Q: The target is lysozyme from Halteria grandinella; the sequence shown may be one domain of it.
Target sequence: MDKFSTPSFNDHLSLIKHFEGYKGTTYKCPADVNTIGYGHTGKDVVDGMKITQEQGEKFLKEELKEHRGHVEKQFKGIPLKENQIGALTSFCYNVGPGNLNKSTLKKRILAGEDPNKVAKEELPKWNKAAGKELPGLSRRREAEAALFCK
Starting binder: MTEDEKLMAIFAEARAEARRRFGEEWVREKLGSSPYAYNLGRMPGLGENEEEEALVRRYKERLLREVF

In silico complex, binder last:
Amino acid sequence: MDKFSTPSFNDHLSLIKHFEGYKGTTYKCPADVNTIGYGHTGKDVVDGMKITQEQGEKFLKEELKEHRGHVEKQFKGIPLKENQIGALTSFCYNVGPGNLNKSTLKKRILAGEDPNKVAKEELPKWNKAAGKELPGLSRRREAEAALFCK
Amino acid sequence: MTEDEKLMAIFAEARAEARRRFGEEWVREKLGSSPYAYNLGRMPGLGENEEEEALVRRYKERLLREVF
Repeated sequence: MDKFSTPSFNDHLSLIKHFEGYKGTTYKCPADVNTIGYGHTGKDVVDGMKITQEQGEKFLKEELKEHRGHVEKQFKGIPLKENQIGALTSFCYNVGPGNLNKSTLKKRILAGEDPNKVAKEELPKWNKAAGKELPGLSRRREAEAALFCK
Repeated sequence: MTEDEKLMAIFAEARAEARRRFGEEWVREKLGSSPYAYNLGRMPGLGENEEEEALVRRYKERLLREVF
């Protein structure tokens, strides 16, 4: 990926794979937790475990089903397109369903504002840690907004 | 360690500590499923009580000291 541009993606899986990275062998995250694939953890991840990228994608897809469920529940009654649901699923995966639920993004869409306008304005705001902008988060939010607005 | 590596390490530590102290449900709800706590240090008030907010504040201060 070119570090000087925001990539564009046709679906949320490709977007998340780009930003989360992949490792096919168990590793210890800095907090000493067994991790594999696109960040999968749990009791099933044992020392020396190896998976293929396809298996890593399967773990990721299973996790994304949970986040898609949260998006569909929180936006019940709003006729969102698949790319819009995908973008919100990616956002939910990254920041959590609690943050999505409390977001101004959700409030504005439920209030009847144009979803594309809301996504372009609200997603970029989620780009900081400790009050400091992170260029990587800004690029991720731009990719999610672009996916939303396809 | 590069700035990006320090950042990712602090996020991973924050998520792991939150899991130990508040449980997996809290982590899934507040921090999502990404292995890093991307939003932990940017959104004051994510905690429901002083203990949770203190964790957020401590890692926010670490980010400012060690990365920024």
Every structure, contact and binding outcome discussed here is a computer prediction, and none has been measured. The reference is the best design so far, beginning with the starting binder. Tighter or looser predicted binding after Leu63→Tyr with Phe68→Leu?

A: Looser, by a large predicted margin, so the reference stays. In the reference, Leu63 on helix 3 packs against the target's Ala130, and Phe68 at the chain's end covers the target's Lys132 and Leu134. The mutant's modelled pose is too uncertain to read new contacts. Losing the broad aromatic ring at 68 may contribute, but the two edits can't be separated.

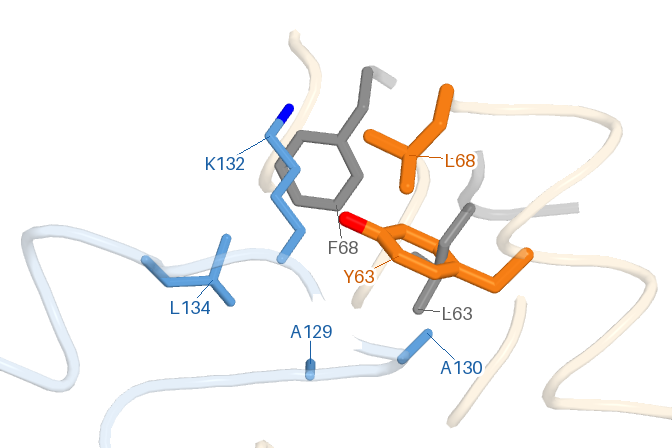
Leu63→Tyr and Phe68→Leu, with the old side chains gray, the new ones orange and the target's Ala129, Ala130, Lys132 and Leu134 blue. Throughout, dashed lines are the polar contacts of just the one model drawn; some don't hold up in repeat predictions, and the text doesn't count them.

Q: Does the mutant with Ala12→Ile and Phe68→Ile lose affinity for the target?

A: Yes, affinity is predicted to drop, and the reference is kept. Ala12, on helix 1, rests on the target's Pro30, while Phe68 packs against the target's Lys132 and Leu134. Again the new pose is unreliable. Isoleucine is greasy but not aromatic, so it probably covers less surface at 68; the bulkier residue at 12 could matter too.

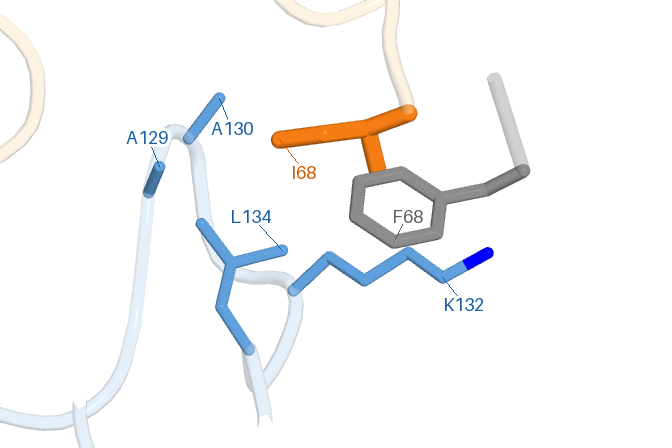
Phe68→Ile beside the target's Ala129, Ala130, Lys132 and Leu134.

Q: Would Arg42→Glu with Met43→Ala leave the binder binding any differently from the reference?

A: Yes, more strongly, the predictions say, and this mutant becomes the reference. Both residues sit in the loop before helix 3. The Arg42 side chain hydrogen-bonds to the backbone of the target's Lys125 and packs on its Trp126. Glu42 packs on the target's Trp126, Lys128 and Ala129 and hydrogen-bonds to the backbone of Ala130. Residue 43 keeps its contact with Trp126. A negative charge likely suits this lysine-bearing stretch better than a positive one.

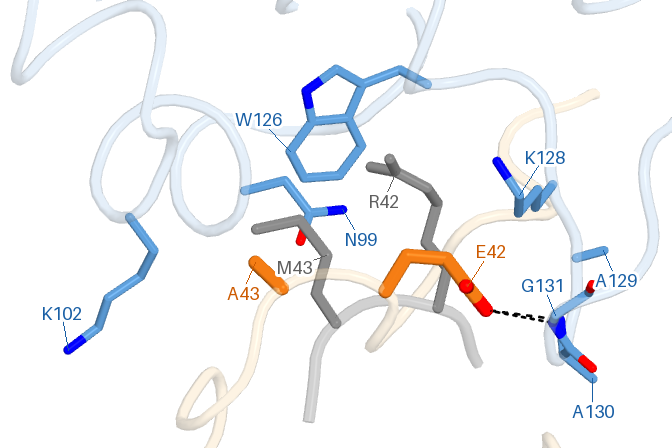
Arg42→Glu and Met43→Ala, the old binder laid onto the new pose, near the target's Asn99, Lys102, Trp126, Lys128, Ala129, Ala130 and Gly131.

Q: Working through this panel, does Met8→Arg with Arg28→Val make the binder stick better to the target?

A: No, predicted binding stays roughly where it was, and the reference is unchanged. Residue 8, on helix 1, only grazes the target's Pro30 either way. On helix 2, Arg28 packs on the target's Glu66 and its backbone hydrogen-bonds to His70; Val28 makes only glancing contacts. Elsewhere, Ser33 loses its hydrogen bond to the target's Glu63, while Ala37 gains packing on Asn94. Small losses and gains may cancel.

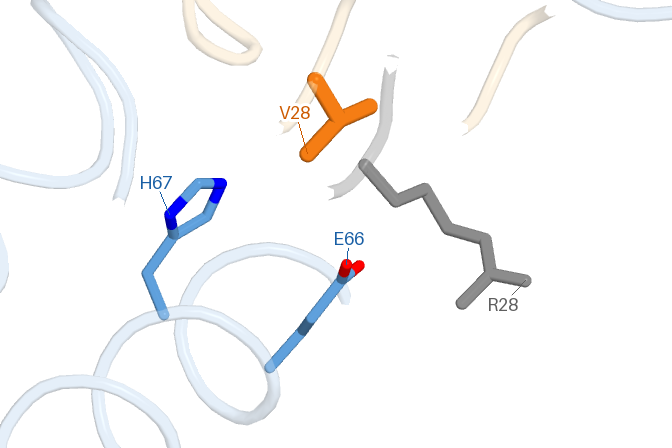
Arg28→Val beside the target's Glu66 and His67.

Q: Tighter or looser predicted binding after Gly32→Ser with Glu42→Tyr?

A: Looser, with a large predicted loss; the reference stands. Ser32, in the loop after helix 2, actually gains hydrogen bonds to the backbone of the target's Tyr93 and Asn94. Tyr42, however, holds no steady contact, where Glu42 had packed on Trp126, Lys128 and Ala129 and bonded to Ala130's backbone. Tyrosine's lack of negative charge near the target's Lys128 is a plausible reason.

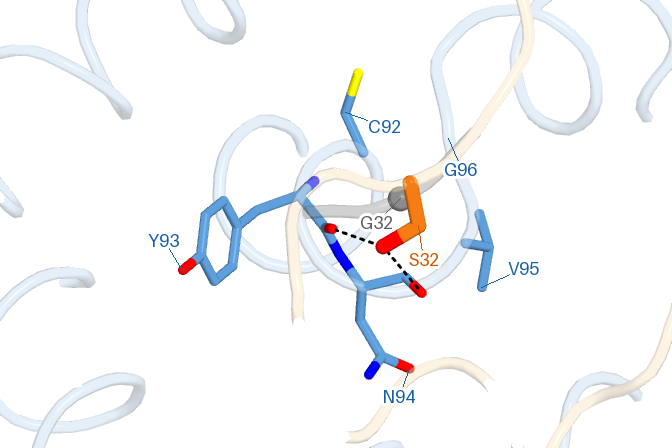
Gly32→Ser near the target's Cys92, Tyr93, Asn94, Val95 and Gly96.

Q: Does the mutant with Met8→Arg and Ile10→Leu lose affinity for the target?

A: No, affinity is predicted to be preserved, and the reference remains. Both residues are on helix 1. Residue 8 still just brushes the target's Pro30, and residue 10 has no steady target contact before or after. With so little touching the target, a small effect is unsurprising.

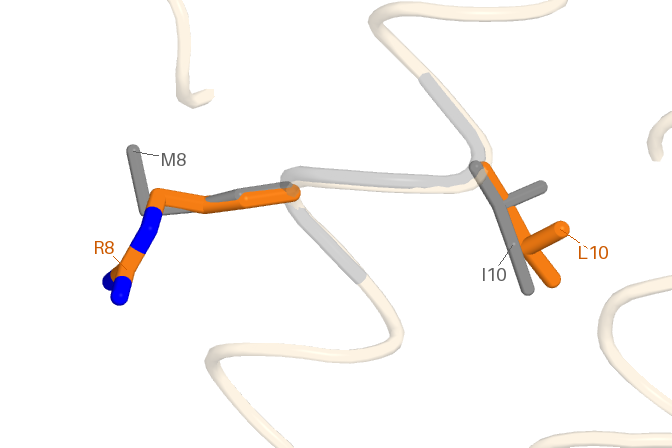
Met8→Arg and Ile10→Leu, with no target residue close enough to be drawn.

Q: Would Ile10→Leu with Arg28→Val leave the binder binding any differently from the reference?

A: No, essentially no differently in the predictions, so the reference carries on. Residue 10 still makes no steady contact. Val28 gives up Arg28's packing on the target's Glu66 and backbone hydrogen bond to His70, leaving light touches on His67, Gly96 and Pro97. Glu29 and Ala37 gain packing on the target's Gly98 and Asn94, which may offset the loss.

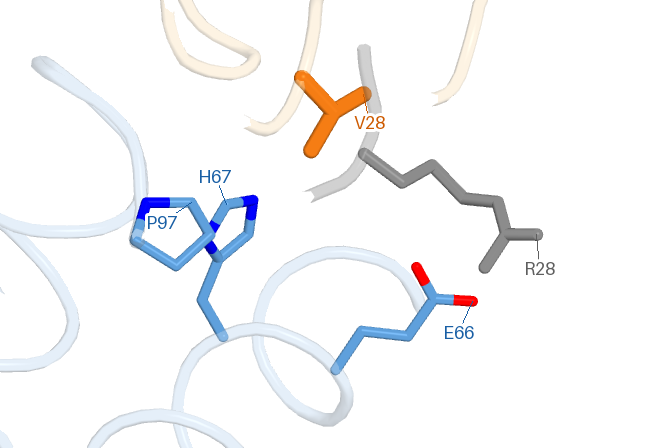
Arg28→Val beside the target's Glu66, His67 and Pro97.

Q: Next in the panel, does Ser34→Gly with Lys60→Arg make the binder stick better to the target?

A: No, it makes predicted binding worse, and the reference is retained. In the loop, Ser34 hydrogen-bonds to the target's Glu20, pairs backbone to backbone with Tyr93 and packs on it; Gly34 merely grazes both. Arg60, on helix 3, still packs on the target's Ala130. Glycine has no hydroxyl to offer Glu20, a likely part of the loss.

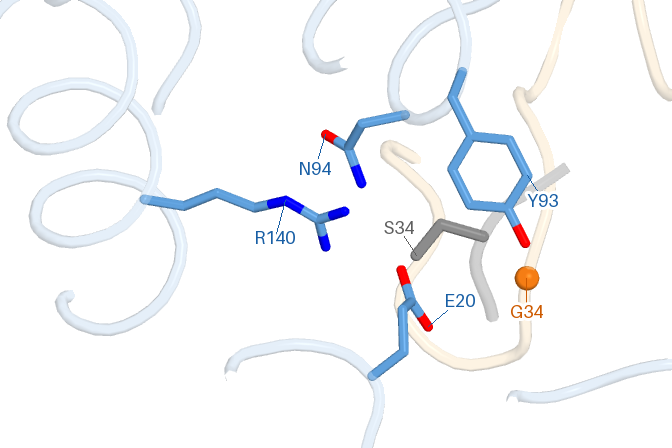
Ser34→Gly near the target's Glu20, Tyr93, Asn94 and Arg140.

Q: Tighter or looser predicted binding after Met8→Arg with Pro35→Ala?

A: Tighter, and this mutant becomes the new reference. The contacts explain little: residue 8 still skims the target's Pro30, and residue 35, in the loop, still skims Glu20. The one notable gain is Asn39 packing on the target's Trp126. Arg8 was in two earlier mutants that came out level, which hints at Pro35→Ala without proving its role.

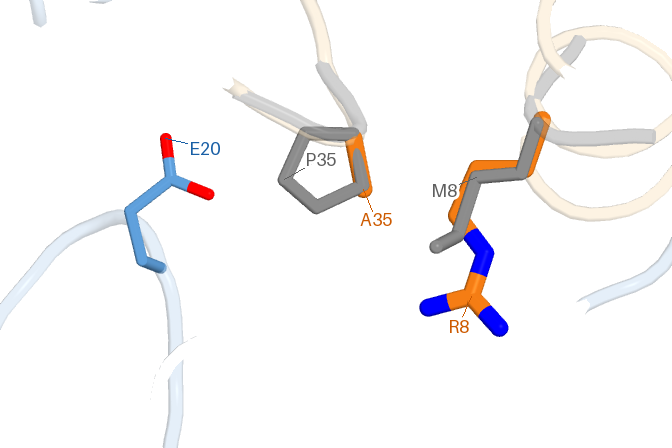
Met8→Arg and Pro35→Ala, with the target's Glu20.

Q: Does the mutant with Lys30→Arg and Leu46→Asn lose affinity for the target?

A: Yes, affinity is predicted to be lost, and the reference holds. Residue 30, on helix 2, keeps its backbone-to-backbone hydrogen bond with the target's Gly98. In the loop, Leu46 packs on Gly98, but Asn46 only skims the target's Lys102. Ser34 also loses a hydrogen bond to Asn94. Polar asparagine is probably a poorer packing partner than leucine here.

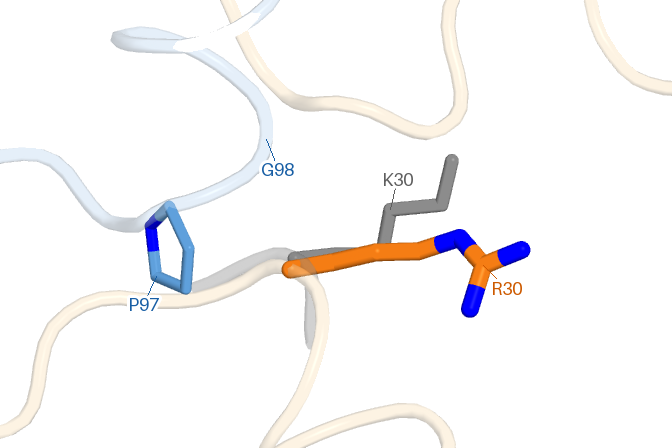
Lys30→Arg near the target's Pro97 and Gly98.

Q: Would Ile10→Leu with Arg28→Val, now made on the newer reference, leave the binder binding any differently?

A: Yes, much more weakly by prediction, so the reference is not replaced. Residue 10 again lacks steady contact. Val28 loses Arg28's salt bridge to the target's Glu66, and Asn39 loses hydrogen bonds to Asn99 and to Lys128's backbone. Those losses fit a weaker result, but the contacts don't show why the same pair was neutral earlier.

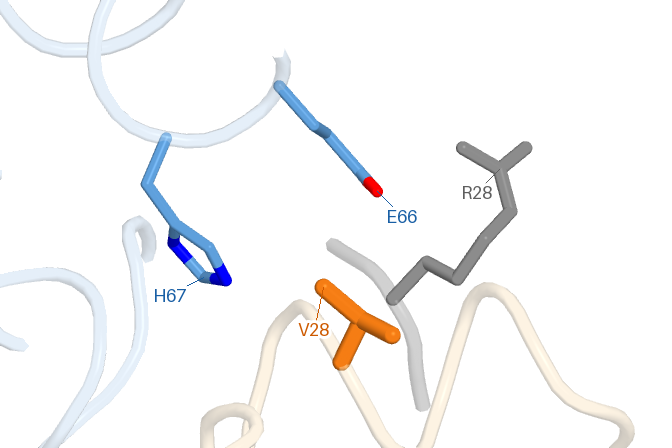
Arg28→Val beside the target's Glu66 and His67.

Q: Further along the panel, does Glu29→Arg with Asn39→Met make the binder stick better to the target?

A: No, it makes predicted binding much worse; the reference stays put. Arg29, on helix 2, keeps the backbone pairing with the target's Gly98. Loop residue Asn39 packs on the target's Val95 and Trp126, with hydrogen bonds to Asn99 and to Lys128's backbone. Met39 keeps only the Val95 packing. Methionine's side chain is a poor stand-in for asparagine's polar one, which may account for some of the drop.

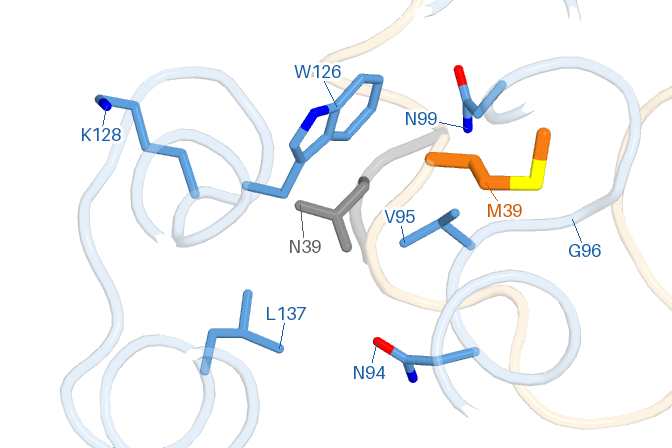
Asn39→Met near the target's Asn94, Val95, Gly96, Asn99, Trp126, Lys128 and Leu137.

Q: Tighter or looser predicted binding after Ser33→Ile with Glu42→Pro?

A: Looser, by a wide predicted margin, leaving the reference in place. Ser33, in the loop, hydrogen-bonds to the target's His67 and pairs with Tyr93's backbone; Glu42 packs on Trp126, Lys128 and Ala129. The mutant's pose can't be trusted for contacts. Neither replacement side chain can hydrogen-bond, a possible reason, though the edits' shares are unknown.

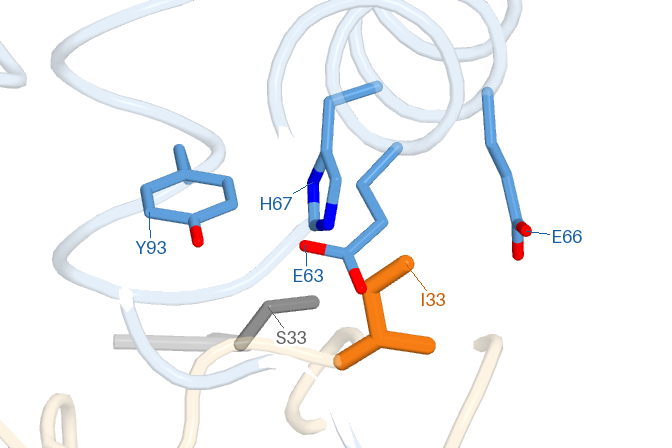
Ser33→Ile near the target's Glu63, Glu66, His67 and Tyr93.

Q: Does the mutant with Arg28→Val and Gly47→Leu lose affinity for the target?

A: No, it is predicted to gain affinity, and it becomes the reference. Val28 again gives up the salt bridge to the target's Glu66, and Leu47, in the loop, has no steady target contact. Lys30's backbone now hydrogen-bonds to the target's Asn99, and Ala37 packs on Asn94. These shifts don't clearly explain the gain, and neither edit can claim it alone.

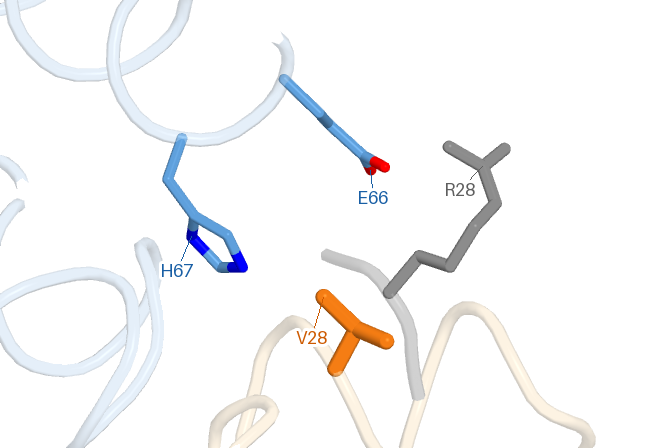
Arg28→Val beside the target's Glu66 and His67.

Q: Would Lys30→His with Ala37→Val leave the binder binding any differently from the reference?

A: Yes, far more weakly in the predictions, and the reference is kept. His30 retains the backbone hydrogen bond to the target's Asn99. Ala37, in the loop, packs on the target's Asn94; Val37 only brushes Asn94, Ala129 and Leu137. Asn39 also loses its hydrogen bond to Asn99. Valine's extra bulk may fit poorly where alanine sits.

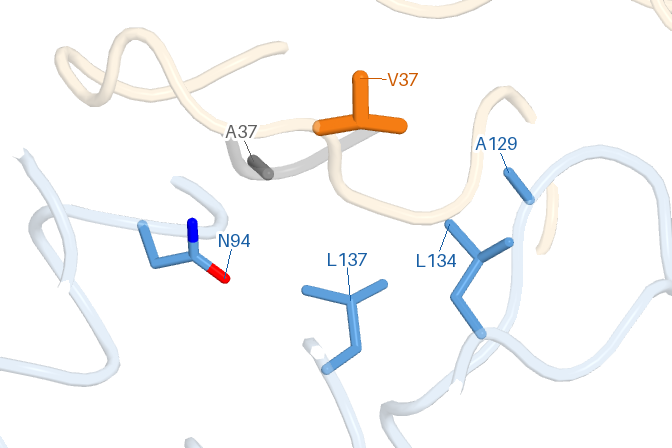
Ala37→Val near the target's Asn94, Ala129, Leu134 and Leu137.

Q: Still on the panel, does Ser33→Val with Leu64→Glu make the binder stick better to the target?

A: No, predicted binding becomes much worse, and the reference survives. Val33 still packs on the target's His67 and Tyr93 and keeps the backbone pairing, but loses the hydrogen bond to His67. On helix 3, Leu64 packs on the target's Ala130 and Lys132, whereas Glu64 has no steady contact. Swapping a greasy side chain for a charged one probably hurts at 64, though Val33 may share the blame.

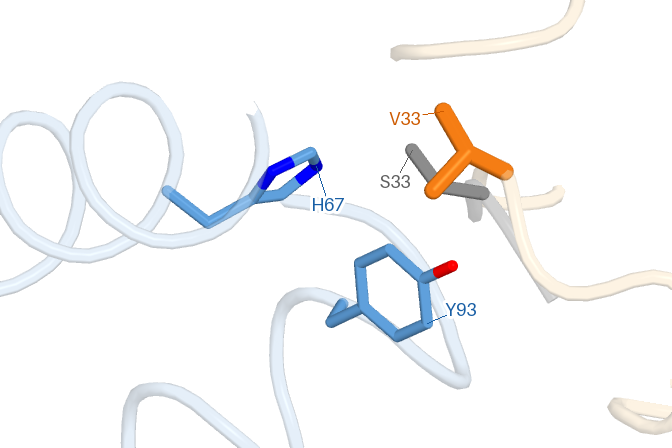
Ser33→Val beside the target's His67 and Tyr93.

Q: Tighter or looser predicted binding after Glu29→Trp with Tyr36→Asp?

A: Looser, and the reference is unchanged. Trp29 adds packing on the target's His70 and Pro97 while keeping the backbone pairing with Gly98. In the loop, Tyr36 packs on the target's Glu20, which Asp36 barely meets. Two negative charges facing each other there are a plausible cost, one the extra tryptophan contact doesn't make up for.

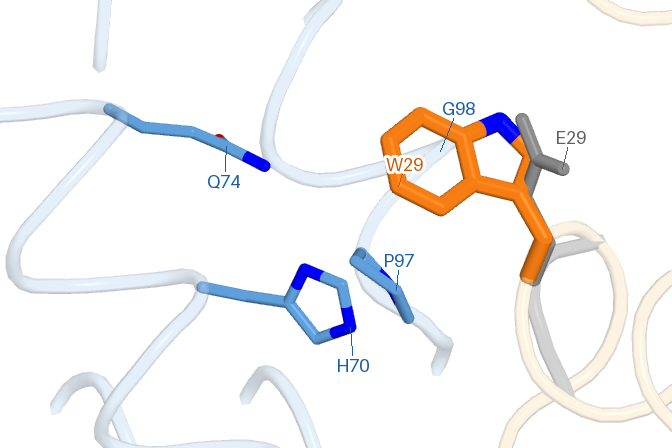
Glu29→Trp near the target's His70, Gln74, Pro97 and Gly98.

Q: Does the mutant with Gly45→Pro and Leu63→Tyr lose affinity for the target?

A: Yes, a large loss is predicted, and the reference stays. Residue 45, in the loop, only skims the target's Lys102 either way, and Tyr63 packs on Ala129 and Ala130. Nearby, though, Ala43 loses its backbone hydrogen bond to the target's Asn99. Proline restricts the backbone, which may disturb that loop, but Tyr63 can't be cleared.

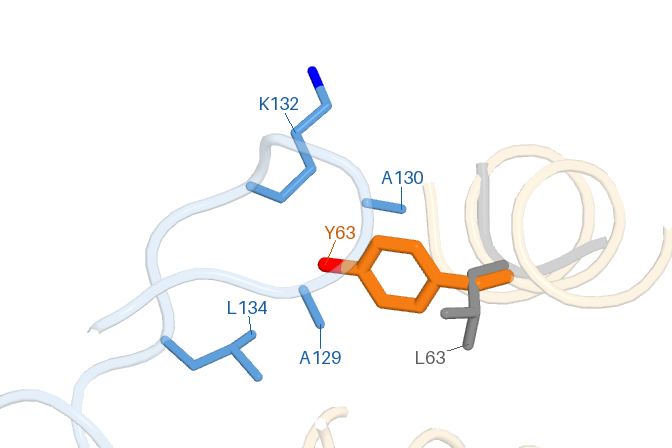
Leu63→Tyr near the target's Ala129, Ala130, Lys132 and Leu134.

Q: Which design ends up as the best, and what does this target want from a binder?

A: The best is the mutant carrying Met8→Arg, Arg28→Val, Pro35→Ala, Arg42→Glu, Met43→Ala and Gly47→Leu, predicted to bind far better than the starting binder.
Final binder: MTEDEKLRAIFAEARAEARRRFGEEWVVEKLGSSAYAYNLGEAPGLLENEEEEALVRRYKERLLREVF

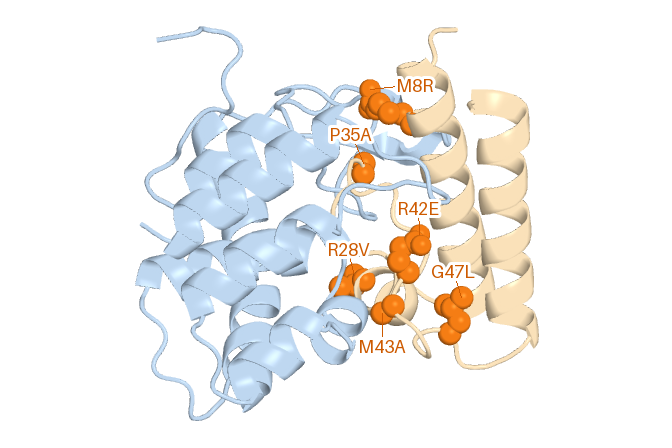
The whole final complex, with the target pale blue, the binder pale orange and the side chains that differ from the start as orange spheres.

The predictions favor a polar loop flanked by greasy helix contacts. In the loop, keep serine at 33 and 34, for the target's His67 and Glu20, and asparagine at 39, for Asn99. Keep alanine at 37, tyrosine at 36 and leucine at 46. Around the target's Ala130, Lys132 and Leu134, favor leucine at 63 and 64 and phenylalanine at 68.

At 42, glutamate looks better than arginine, tyrosine or proline, though its contacts are not among the confident ones in the final model. Position 28 is less settled: valine came out level twice, much worse once and better once, so the salt bridge to the target's Glu66 seems dispensable only in some settings.

Best avoided are greasy side chains at 33 and 39, extra bulk at 37, a negative charge at 36 or 64, and smaller aliphatic residues at 68. Every mutant paired two edits, so these are leanings, not isolated effects.